Student: The target is a bacterial DUF4160 domain-containing protein: MPRIKGIPGPYRFFFTSFDCIEPPHVHVERENKTCKFWLEPLGLARSHGFSARELNAIRRIIQTHRAIILEVWHEHCG

The starting antibody Fv, numbered sequentially along each chain, is: VH: EVQLEESGGGLVTPGGSLRLSCAASGYTIRDYLMSWVRQTPEKRLEWVAFIKPYGSRASYPDTVKGRFTISRDDAKNTLYLQMSSLQSEDTAMYYCTRYDTRTAMYWGRGTTLTVSS VL: QAVVTQESALTTSPGETVTLTCRSSTGAVTESYDANWVQEKPDHLFTGLIGATDYRRAGVPVRFSGSLIGGKAALTITGAQTEDEAIYFCALTYKAKIVFGGGTKLTVL

Co-folded model of the target and the binder:
């Protein structure tokens, strides 16, 4: 269940049911690279393996889709 | 390669306290969700606690909330379970578990807690 | 409180496909759940197989797969092997609470 569908590009966006004790955030992965972004406000929490350029691209994607990501978060956790 | 080794189990009288430790080797625990799971004498598995990385938010079932505290020391690569107000129902084999980023579990070998008069 | 229910026992044969299920007393197991599958062998050897409902842990044989089927979490073993004889537990995580099922004893004859 962990994937958010409909976001184009090479990255997977997902939640886990363990996440609901934290403020809204999303996990992002590609291959062996992972990161976590807070959603309120948008900000990088952690990253492993992504370059600064990739993180900026991921941030822009999250900004573009922020409303639907938050909606799915609240349905998942709320 | 990745190993979780629990310790600190033993015999305790009802009402007593005990701290379990879990030493991790072959990797660091810093970035991972960690938990404690117990297997009762009836062979049932029960989740006892989990703790998120970064910020140390934790969750507990109602059966142990207020009596048990999970904690982590990332510098020592060690997970802890502080238990108080122990009762006979807490008798079990206690396992340390680590989750990967996709929440798949790695399990330790377990340590036995017996609560008896 | 939620009760998680599994078949108490199943029997299969080498080479057969078998599916174990995991049901919640509170309703259908949906995308809001994370399901874990764990194998227990003698002596108290616990091996995590599946996390996040369908993610096979690195090093777990490809014959093991996880899914949601008909409102239940499912573990499918495609082409069962004699060494797959074990007890299989599921754990359902929902809104940061974890509940284990009672386990399924799988016999491979």
């Amino acid at each position: 269940m962990p994937r958010i569908k409909g976001i184009p590009g090479p990255y997977r966006f997902f939640f886990t049911s363990f996440d609901c004790i934290e403020p809204p955030h999303v996990h992002v992965e590609r291959e062996n690279k992972t990161c976590k972004f807070w959603l309120e406000p948008l900000g990088l929490a952690r990253s492993h393996g992504f370059s600064a350029r990739e993180l900026n691209a991921i941030r822009r994607i999250i900004q573009t889709h922020r409303a639907i990501i938050l909606e799915v978060w609240h349905e998942h956790c709320g | 390669e990745v190993q979780l080794e629990e310790s600190g189990g033993g015999l305790v009288t009802p009402g007593g306290s005990l701290r379990l430790s879990c030493a991790a080797s072959g990797y660091t625990i810093r970035d991972y969700l960690m938990s404690w799971v117990r297997q009762t004498p009836e062979k049932r598995l029960e989740w006892v606690a989990f703790i998120k990385p970064y910020g140390s938010r934790a969750s507990y079932p109602d059966t142990v909330k207020g009596r048990f505290t999970i904690s982590r020391d990332d510098a020592k690569n060690t997970l802890y379970l502080q238990m108080s107000s122990l009762q006979s129902e807490d008798t079990a084999m206690y396992y340390c578990t680590r989750y990967d980023t996709r929440t798949a579990m790695y399990w330790g070998r377990g340590t036995t807690l017996t609560v008896s008069s | 409180q939620a009760v998680v229910t599994q078949e108490s026992a199943l029997t299969t044969s080498p080479g057969e496909t078998v599916t174990l299920t995991c049901r919640s007393s509170t309703g259908a197991v949906t995308e809001s759940y994370d399901a874990n599958w764990v194998q227990e062998k003698p002596d108290h050897l616990f091996t995590g197989l599946i996390g996040a409902t369908d993610y096979r842990r690195a090093g777990v044989p490809v014959r093991f797969s996880g899914s949601l089927i008909g409102g239940k979490a499912a573990l499918t073993i495609t082409g069962a092997q004699t060494e797959d004889e074990a007890i299989y537990f599921c754990a359902l995580t929902y809104k940061a609470k974890i509940v284990f099922g009672g386990g399924t004893k799988l016999t491979v004859l």

Tutor: Every structure and binding outcome here is computed, and none is measured.

Student: Suppose heavy-chain F50M + light-chain S32A are introduced. What happens to binding?

Tutor: It is predicted to weaken greatly, with no reliable pose. In the parent, heavy-chain Phe50 in CDR-H2 rests against target Phe18 and Ile21, while light-chain Ser32 in CDR-L1 only grazes the target. Flexible methionine may replace the ring poorly, though neither substitution is isolated.

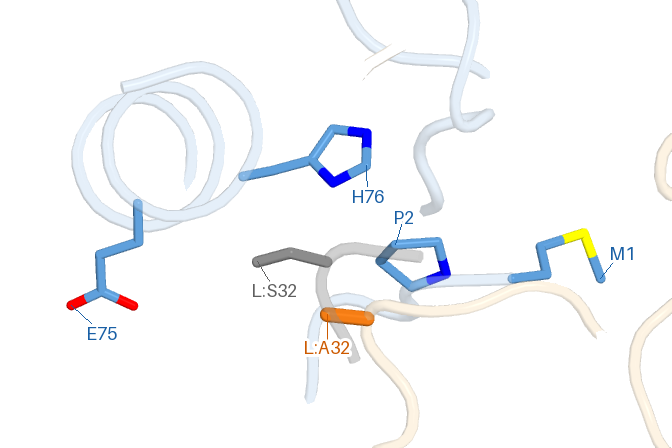
Light-chain S32A near target Met1, Pro2, Glu75 and His76, with the old side chain gray, the new orange and the target blue. These views use one predicted model apiece and draw its polar contacts as dashes; only those that persist from model to model count as bonds in the text.

Student: Does heavy-chain K52H + S59V tend to improve or spoil binding?

Tutor: It spoils predicted binding badly, leaving no trustworthy pose. In CDR-H2, Lys52 forms salt bridges with target Asp19 and Glu22, and Ser59 touches target Ile21. Histidine's ring or valine's branch may fit poorly there.

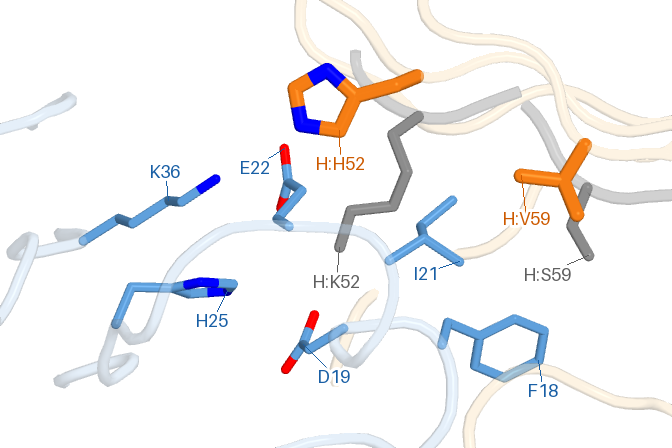
Heavy-chain K52H + S59V laid onto the parent's pose, near target Asp19, Ile21 and Glu22.

Student: Can heavy-chain K52N + light-chain S32F out-bind the parent?

Tutor: Yes, it is predicted to, and becomes the parent. Heavy-chain Asn52 trades both salt bridges for a hydrogen bond to target Glu22, so positive charge there appears dispensable. Light-chain Phe32 lies against target Pro2, Glu75 and His76, and its backbone bonds to Ser17. Either substitution could supply the gain.

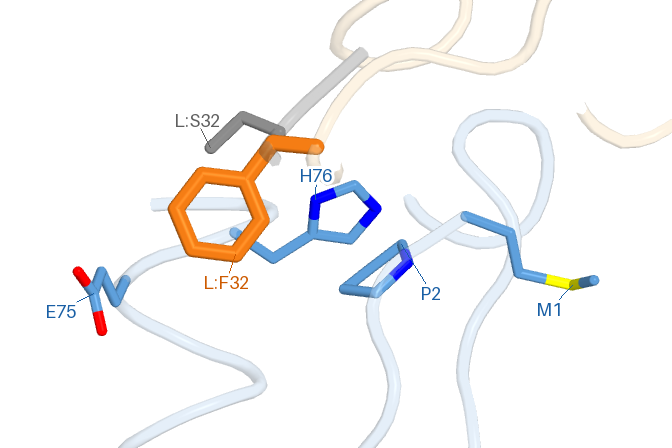
Light-chain S32F near target Pro2, Glu75 and His76.

Student: What is your estimate for heavy-chain R102S + light-chain F32S?

Tutor: Much weaker binding, by this estimate, without a dependable pose. Serine cannot reproduce the salt bridge from heavy-chain Arg102 in CDR-H3 to target Glu29, and the light-chain ring goes too. Their shares of the loss are unclear.

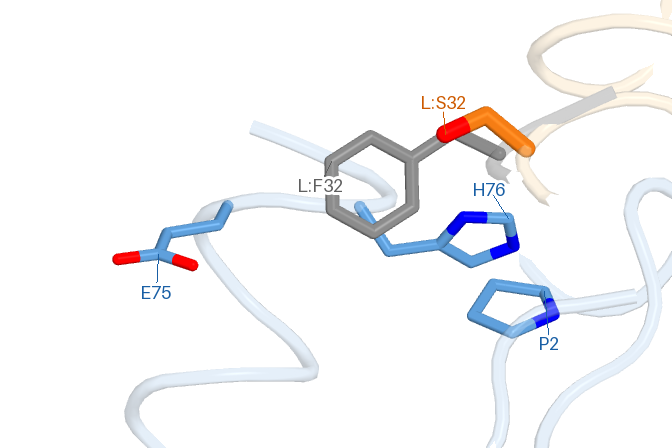
Light-chain F32S near target Pro2, Glu75 and His76.

Student: Suppose we introduce heavy-chain F50W + light-chain Y94T + K95H?

Tutor: Binding would probably drop sharply, and no convincing pose emerges. Light-chain Tyr94 and Lys95 in CDR-L3 only brush the target. Heavy-chain Trp50 may be too bulky beside target Phe18 and Ile21.

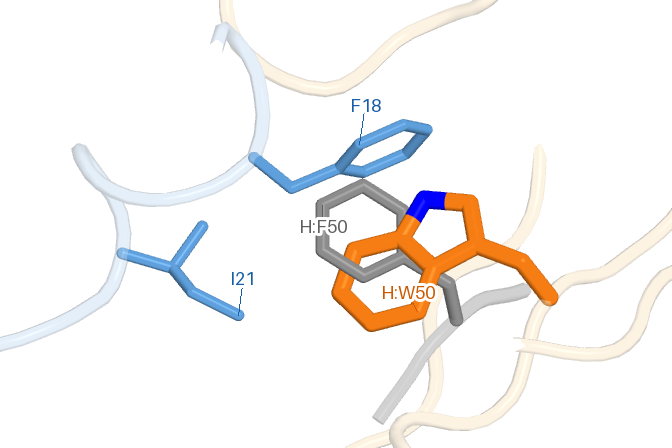
Heavy-chain F50W near target Phe18 and Ile21.

Student: Does heavy-chain F50P + N52S + light-chain I98V help or hurt?

Tutor: It hurts predicted binding severely, with the pose unresolved. Heavy-chain Phe50 and light-chain Ile98 both touch target Phe18, so shrinking them may uncover it. Heavy-chain Ser52 might also fall short of target Glu22.

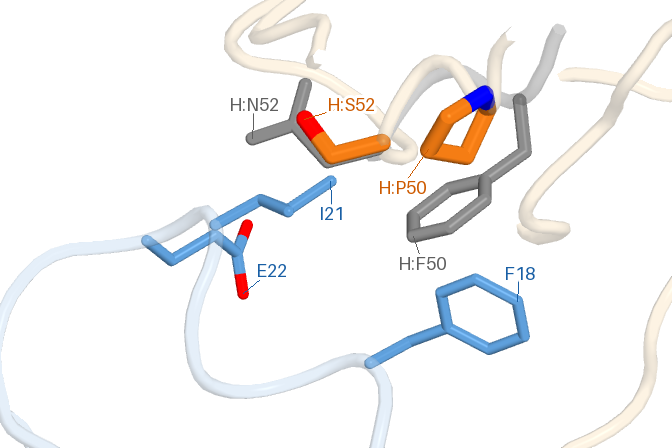
Heavy-chain F50P + N52S near target Phe18, Ile21 and Glu22.

Student: Can heavy-chain P53L + Y54N + Y99L beat the parent?

Tutor: No, it falls short in the prediction. In CDR-H2, Leu53 gains contact with target Arg46 while Asn54 loses it. In CDR-H3, Leu99 still touches target Phe18, but Thr103 loses both Thr16 and Phe18. The leucines may not make up for two lost aromatic rings.

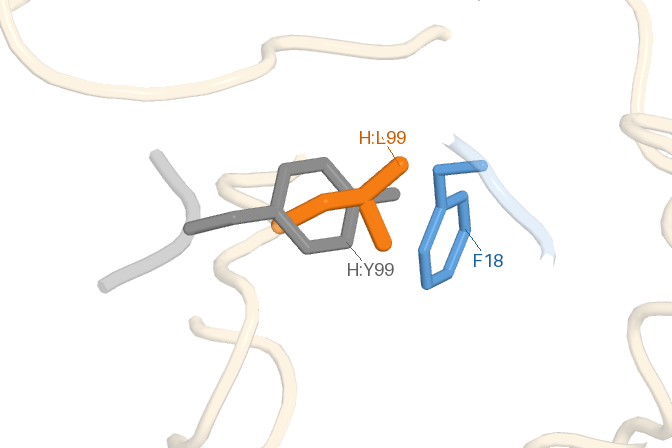
Heavy-chain Y99L beside target Phe18.

Student: Does heavy-chain I29V + light-chain Y33H strengthen, weaken or preserve binding?

Tutor: It strengthens predicted binding, and both carry forward. Neither new CDR1 residue steadily touches the target, and light-chain Tyr33's backbone bond to target Met1 disappears. Elsewhere, heavy-chain Arg102 gains target Met1, and light-chain Phe32 and Asp34 gain Phe15 and Phe18 respectively. The benefit may be indirect, through loop positioning.

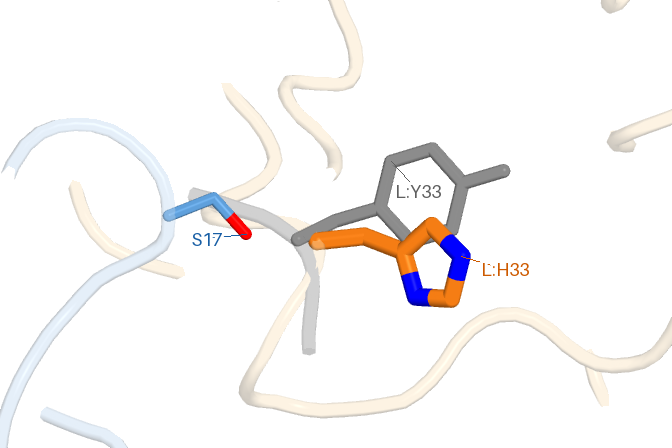
Light-chain Y33H near target Ser17.

Student: What would happen with heavy-chain Y99N + light-chain D34K?

Tutor: Binding would likely weaken greatly, and no credible pose remains. Both original residues touch target Phe18, and light-chain Asp34 also hydrogen-bonds to the backbone of target Ser17. Losing a ring while reversing a charge plausibly disrupts this patch.

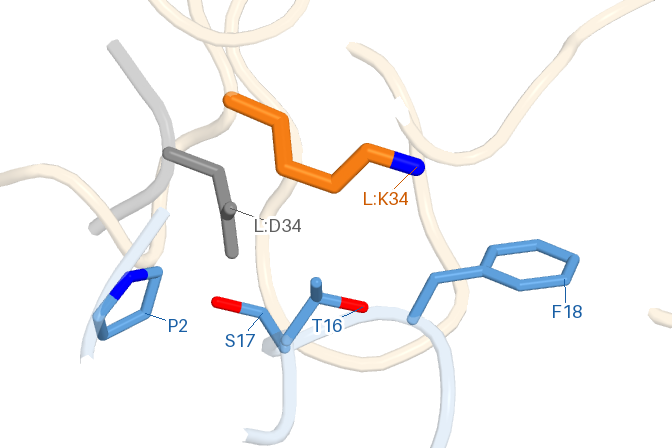
Light-chain D34K near target Thr16, Ser17 and Phe18.

Student: Does light-chain D34Y + Y55F improve or spoil binding?

Tutor: It spoils it considerably in the model. Tyr34 touches more of the target and bonds to its Phe15 and Thr16 backbone, but the Ser17 bond goes, and heavy-chain Leu33's fellow contact with target Phe18, Thr103, pulls away. Light-chain position 55 in CDR-L2 has no steady contact either way. Aspartate's compact hydrogen bonding may matter more than extra surface.

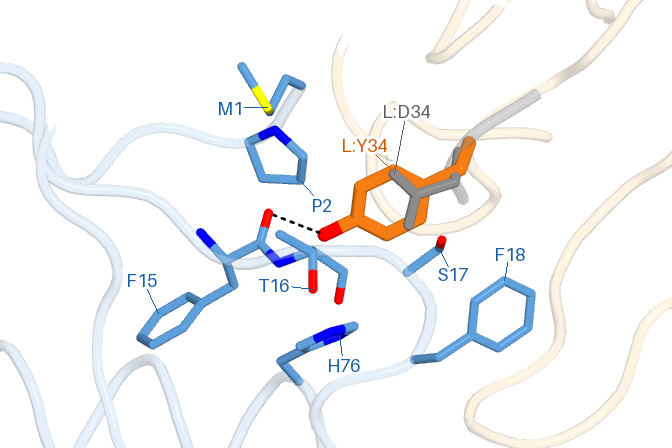
Light-chain D34Y near target Phe15, Thr16, Ser17 and Phe18.

Student: Can light-chain F32T + Y55S out-bind the parent?

Tutor: No, it is predicted to fall far short. Thr32 keeps target Pro2 and gains a backbone bond to Ser17, but loses Phe15 and His76. Ser55 makes no lasting contact. Heavy-chain Thr103 again leaves target Phe18, which may contribute.

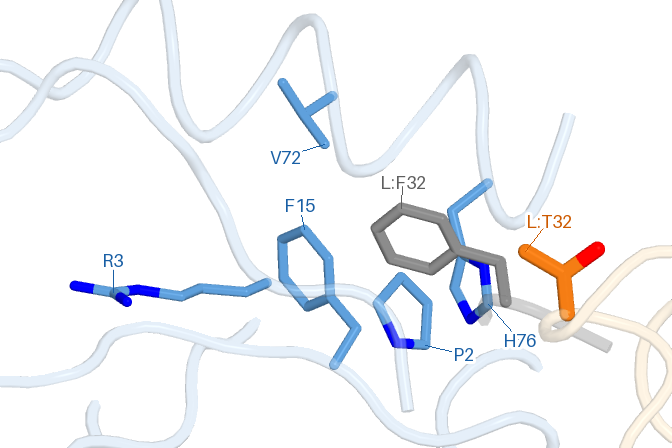
Light-chain F32T near target Pro2, Phe15 and His76.

Student: What is your estimate for heavy-chain R57Q + light-chain Y94W?

Tutor: Binding is preserved, by this estimate, and the parent stays. Heavy-chain Gln57 in CDR-H2 keeps arginine's hydrogen bond to the backbone of target Ile21, suggesting a neutral donor suffices. Light-chain Trp94 settles against target His76, while Lys95 loses its backbone bond to target Ser17.

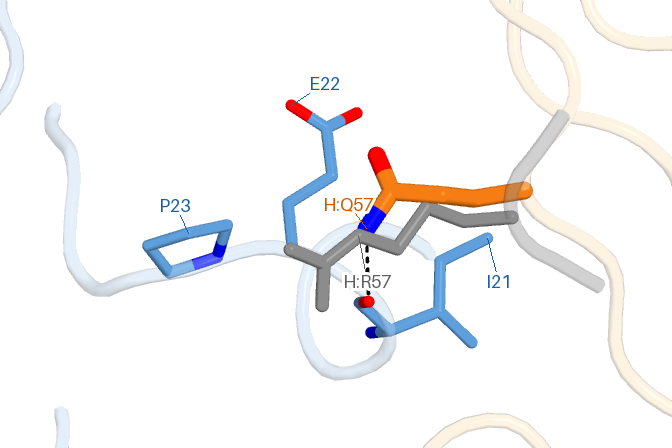
Heavy-chain R57Q near target Ile21, Glu22 and Pro23.

Student: Suppose heavy-chain T103L + light-chain F32S + Y55N are introduced?

Tutor: Binding would likely improve, making this candidate the parent. Heavy-chain Leu103 covers target Met1, Thr16 and Phe18, where threonine reached only Phe18. Light-chain Ser32 gives up the ring's packing but bonds through its backbone to target Ser17, and Asn55 stays clear. Light-chain Glu31 and Asp34 gain bonds to target Met1's backbone. Leucine's larger nonpolar surface plausibly helps, though it is not isolated, and a ring at position 32 is evidently optional.

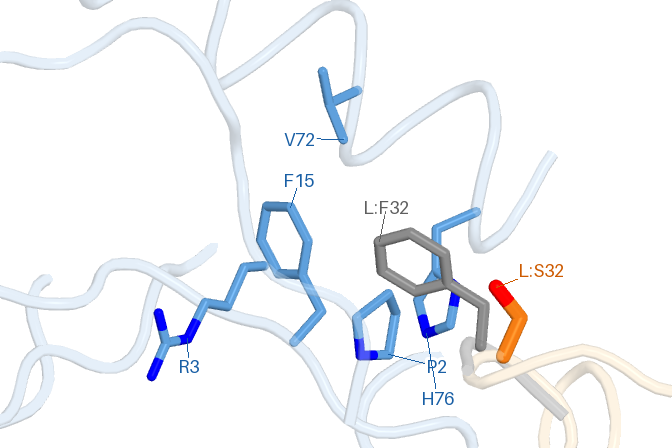
Light-chain F32S near target Pro2, Phe15 and His76.

Student: Does heavy-chain Y54H + light-chain H33K help or hurt?

Tutor: Seemingly neither, in the prediction, so the parent stays. Heavy-chain His54 still lies against target Arg46 and adds a hydrogen bond. Light-chain Lys33, like histidine, only skims target Ser17, while Lys95 loses its bond to target Gly78. These changes may cancel.

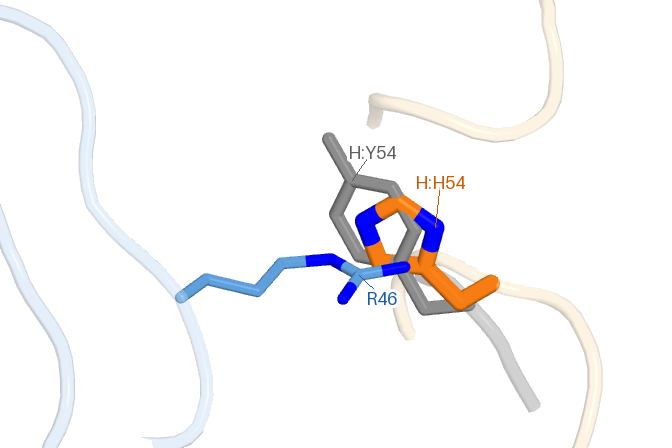
Heavy-chain Y54H beside target Arg46.

Student: Can heavy-chain L33I + P53E + T101K beat the parent?

Tutor: No, predicted binding is weaker. Ile33 in CDR-H1 keeps contact with target Phe18, and Lys101 in CDR-H3 loses threonine's faint touch on target Met1. Glu53, replacing a proline without steady contact, sits near target Glu22, so repulsion is a plausible cause.

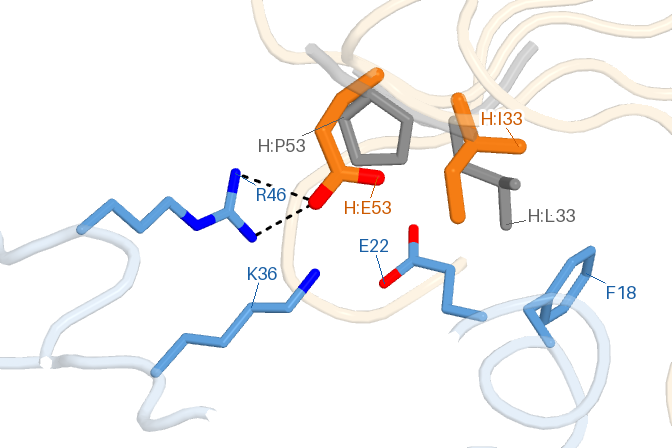
Heavy-chain P53E + L33I near target Phe18, Glu22 and Arg46.

Student: What is your estimate for heavy-chain G55T + T101K + light-chain R57A?

Tutor: Much weaker binding, by this estimate, with no reliable pose. The original residues make little or no target contact, so contacts do not explain it. Heavy-chain Gly55 may allow a CDR-H2 turn that threonine strains.

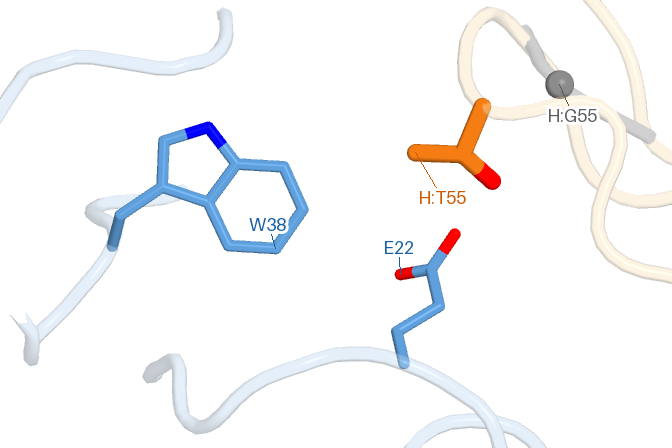
Heavy-chain G55T near target Glu22 and Trp38.

Student: Which design is best overall?

Tutor: The one carrying heavy-chain I29V + K52N + T103L and light-chain Y33H + Y55N, with light-chain Ser32 restored. It is predicted to bind far better than the start, with a moderately confident interface.

Its sequence is: VH: EVQLEESGGGLVTPGGSLRLSCAASGYTVRDYLMSWVRQTPEKRLEWVAFINPYGSRASYPDTVKGRFTISRDDAKNTLYLQMSSLQSEDTAMYYCTRYDTRLAMYWGRGTTLTVSS VL: QAVVTQESALTTSPGETVTLTCRSSTGAVTESHDANWVQEKPDHLFTGLIGATDNRRAGVPVRFSGSLIGGKAALTITGAQTEDEAIYFCALTYKAKIVFGGGTKLTVL

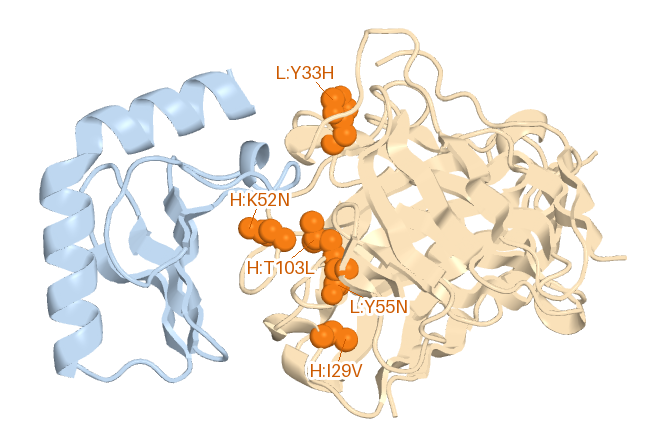
The final complex, with the target pale blue, the binder pale orange and side chains differing from the start as orange spheres.

Student: What does this target want from a binder?

Tutor: The predictions favor nonpolar and aromatic side chains around target Phe18: heavy-chain Leu33, Phe50, Tyr99 and Leu103, plus light-chain Ile98. Beside that cluster, they favor hydrogen bonds to target Ser17 from light-chain Ser32, Asp34, Thr93 and Ala96, largely through backbone, and to target Met1 from light-chain Glu31 and Asp34.

On the heavy chain, they favor Asn52 bonding to target Glu22, a ring at 54 against Arg46, a donor at 57 for Ile21's backbone, and Arg102 pairing with Glu29.

They disfavor replacing heavy-chain Phe50 or Tyr99, putting a large residue in place of light-chain Asp34, and placing an acid near target Glu22. Every candidate combines substitutions, so these individual preferences remain inferences.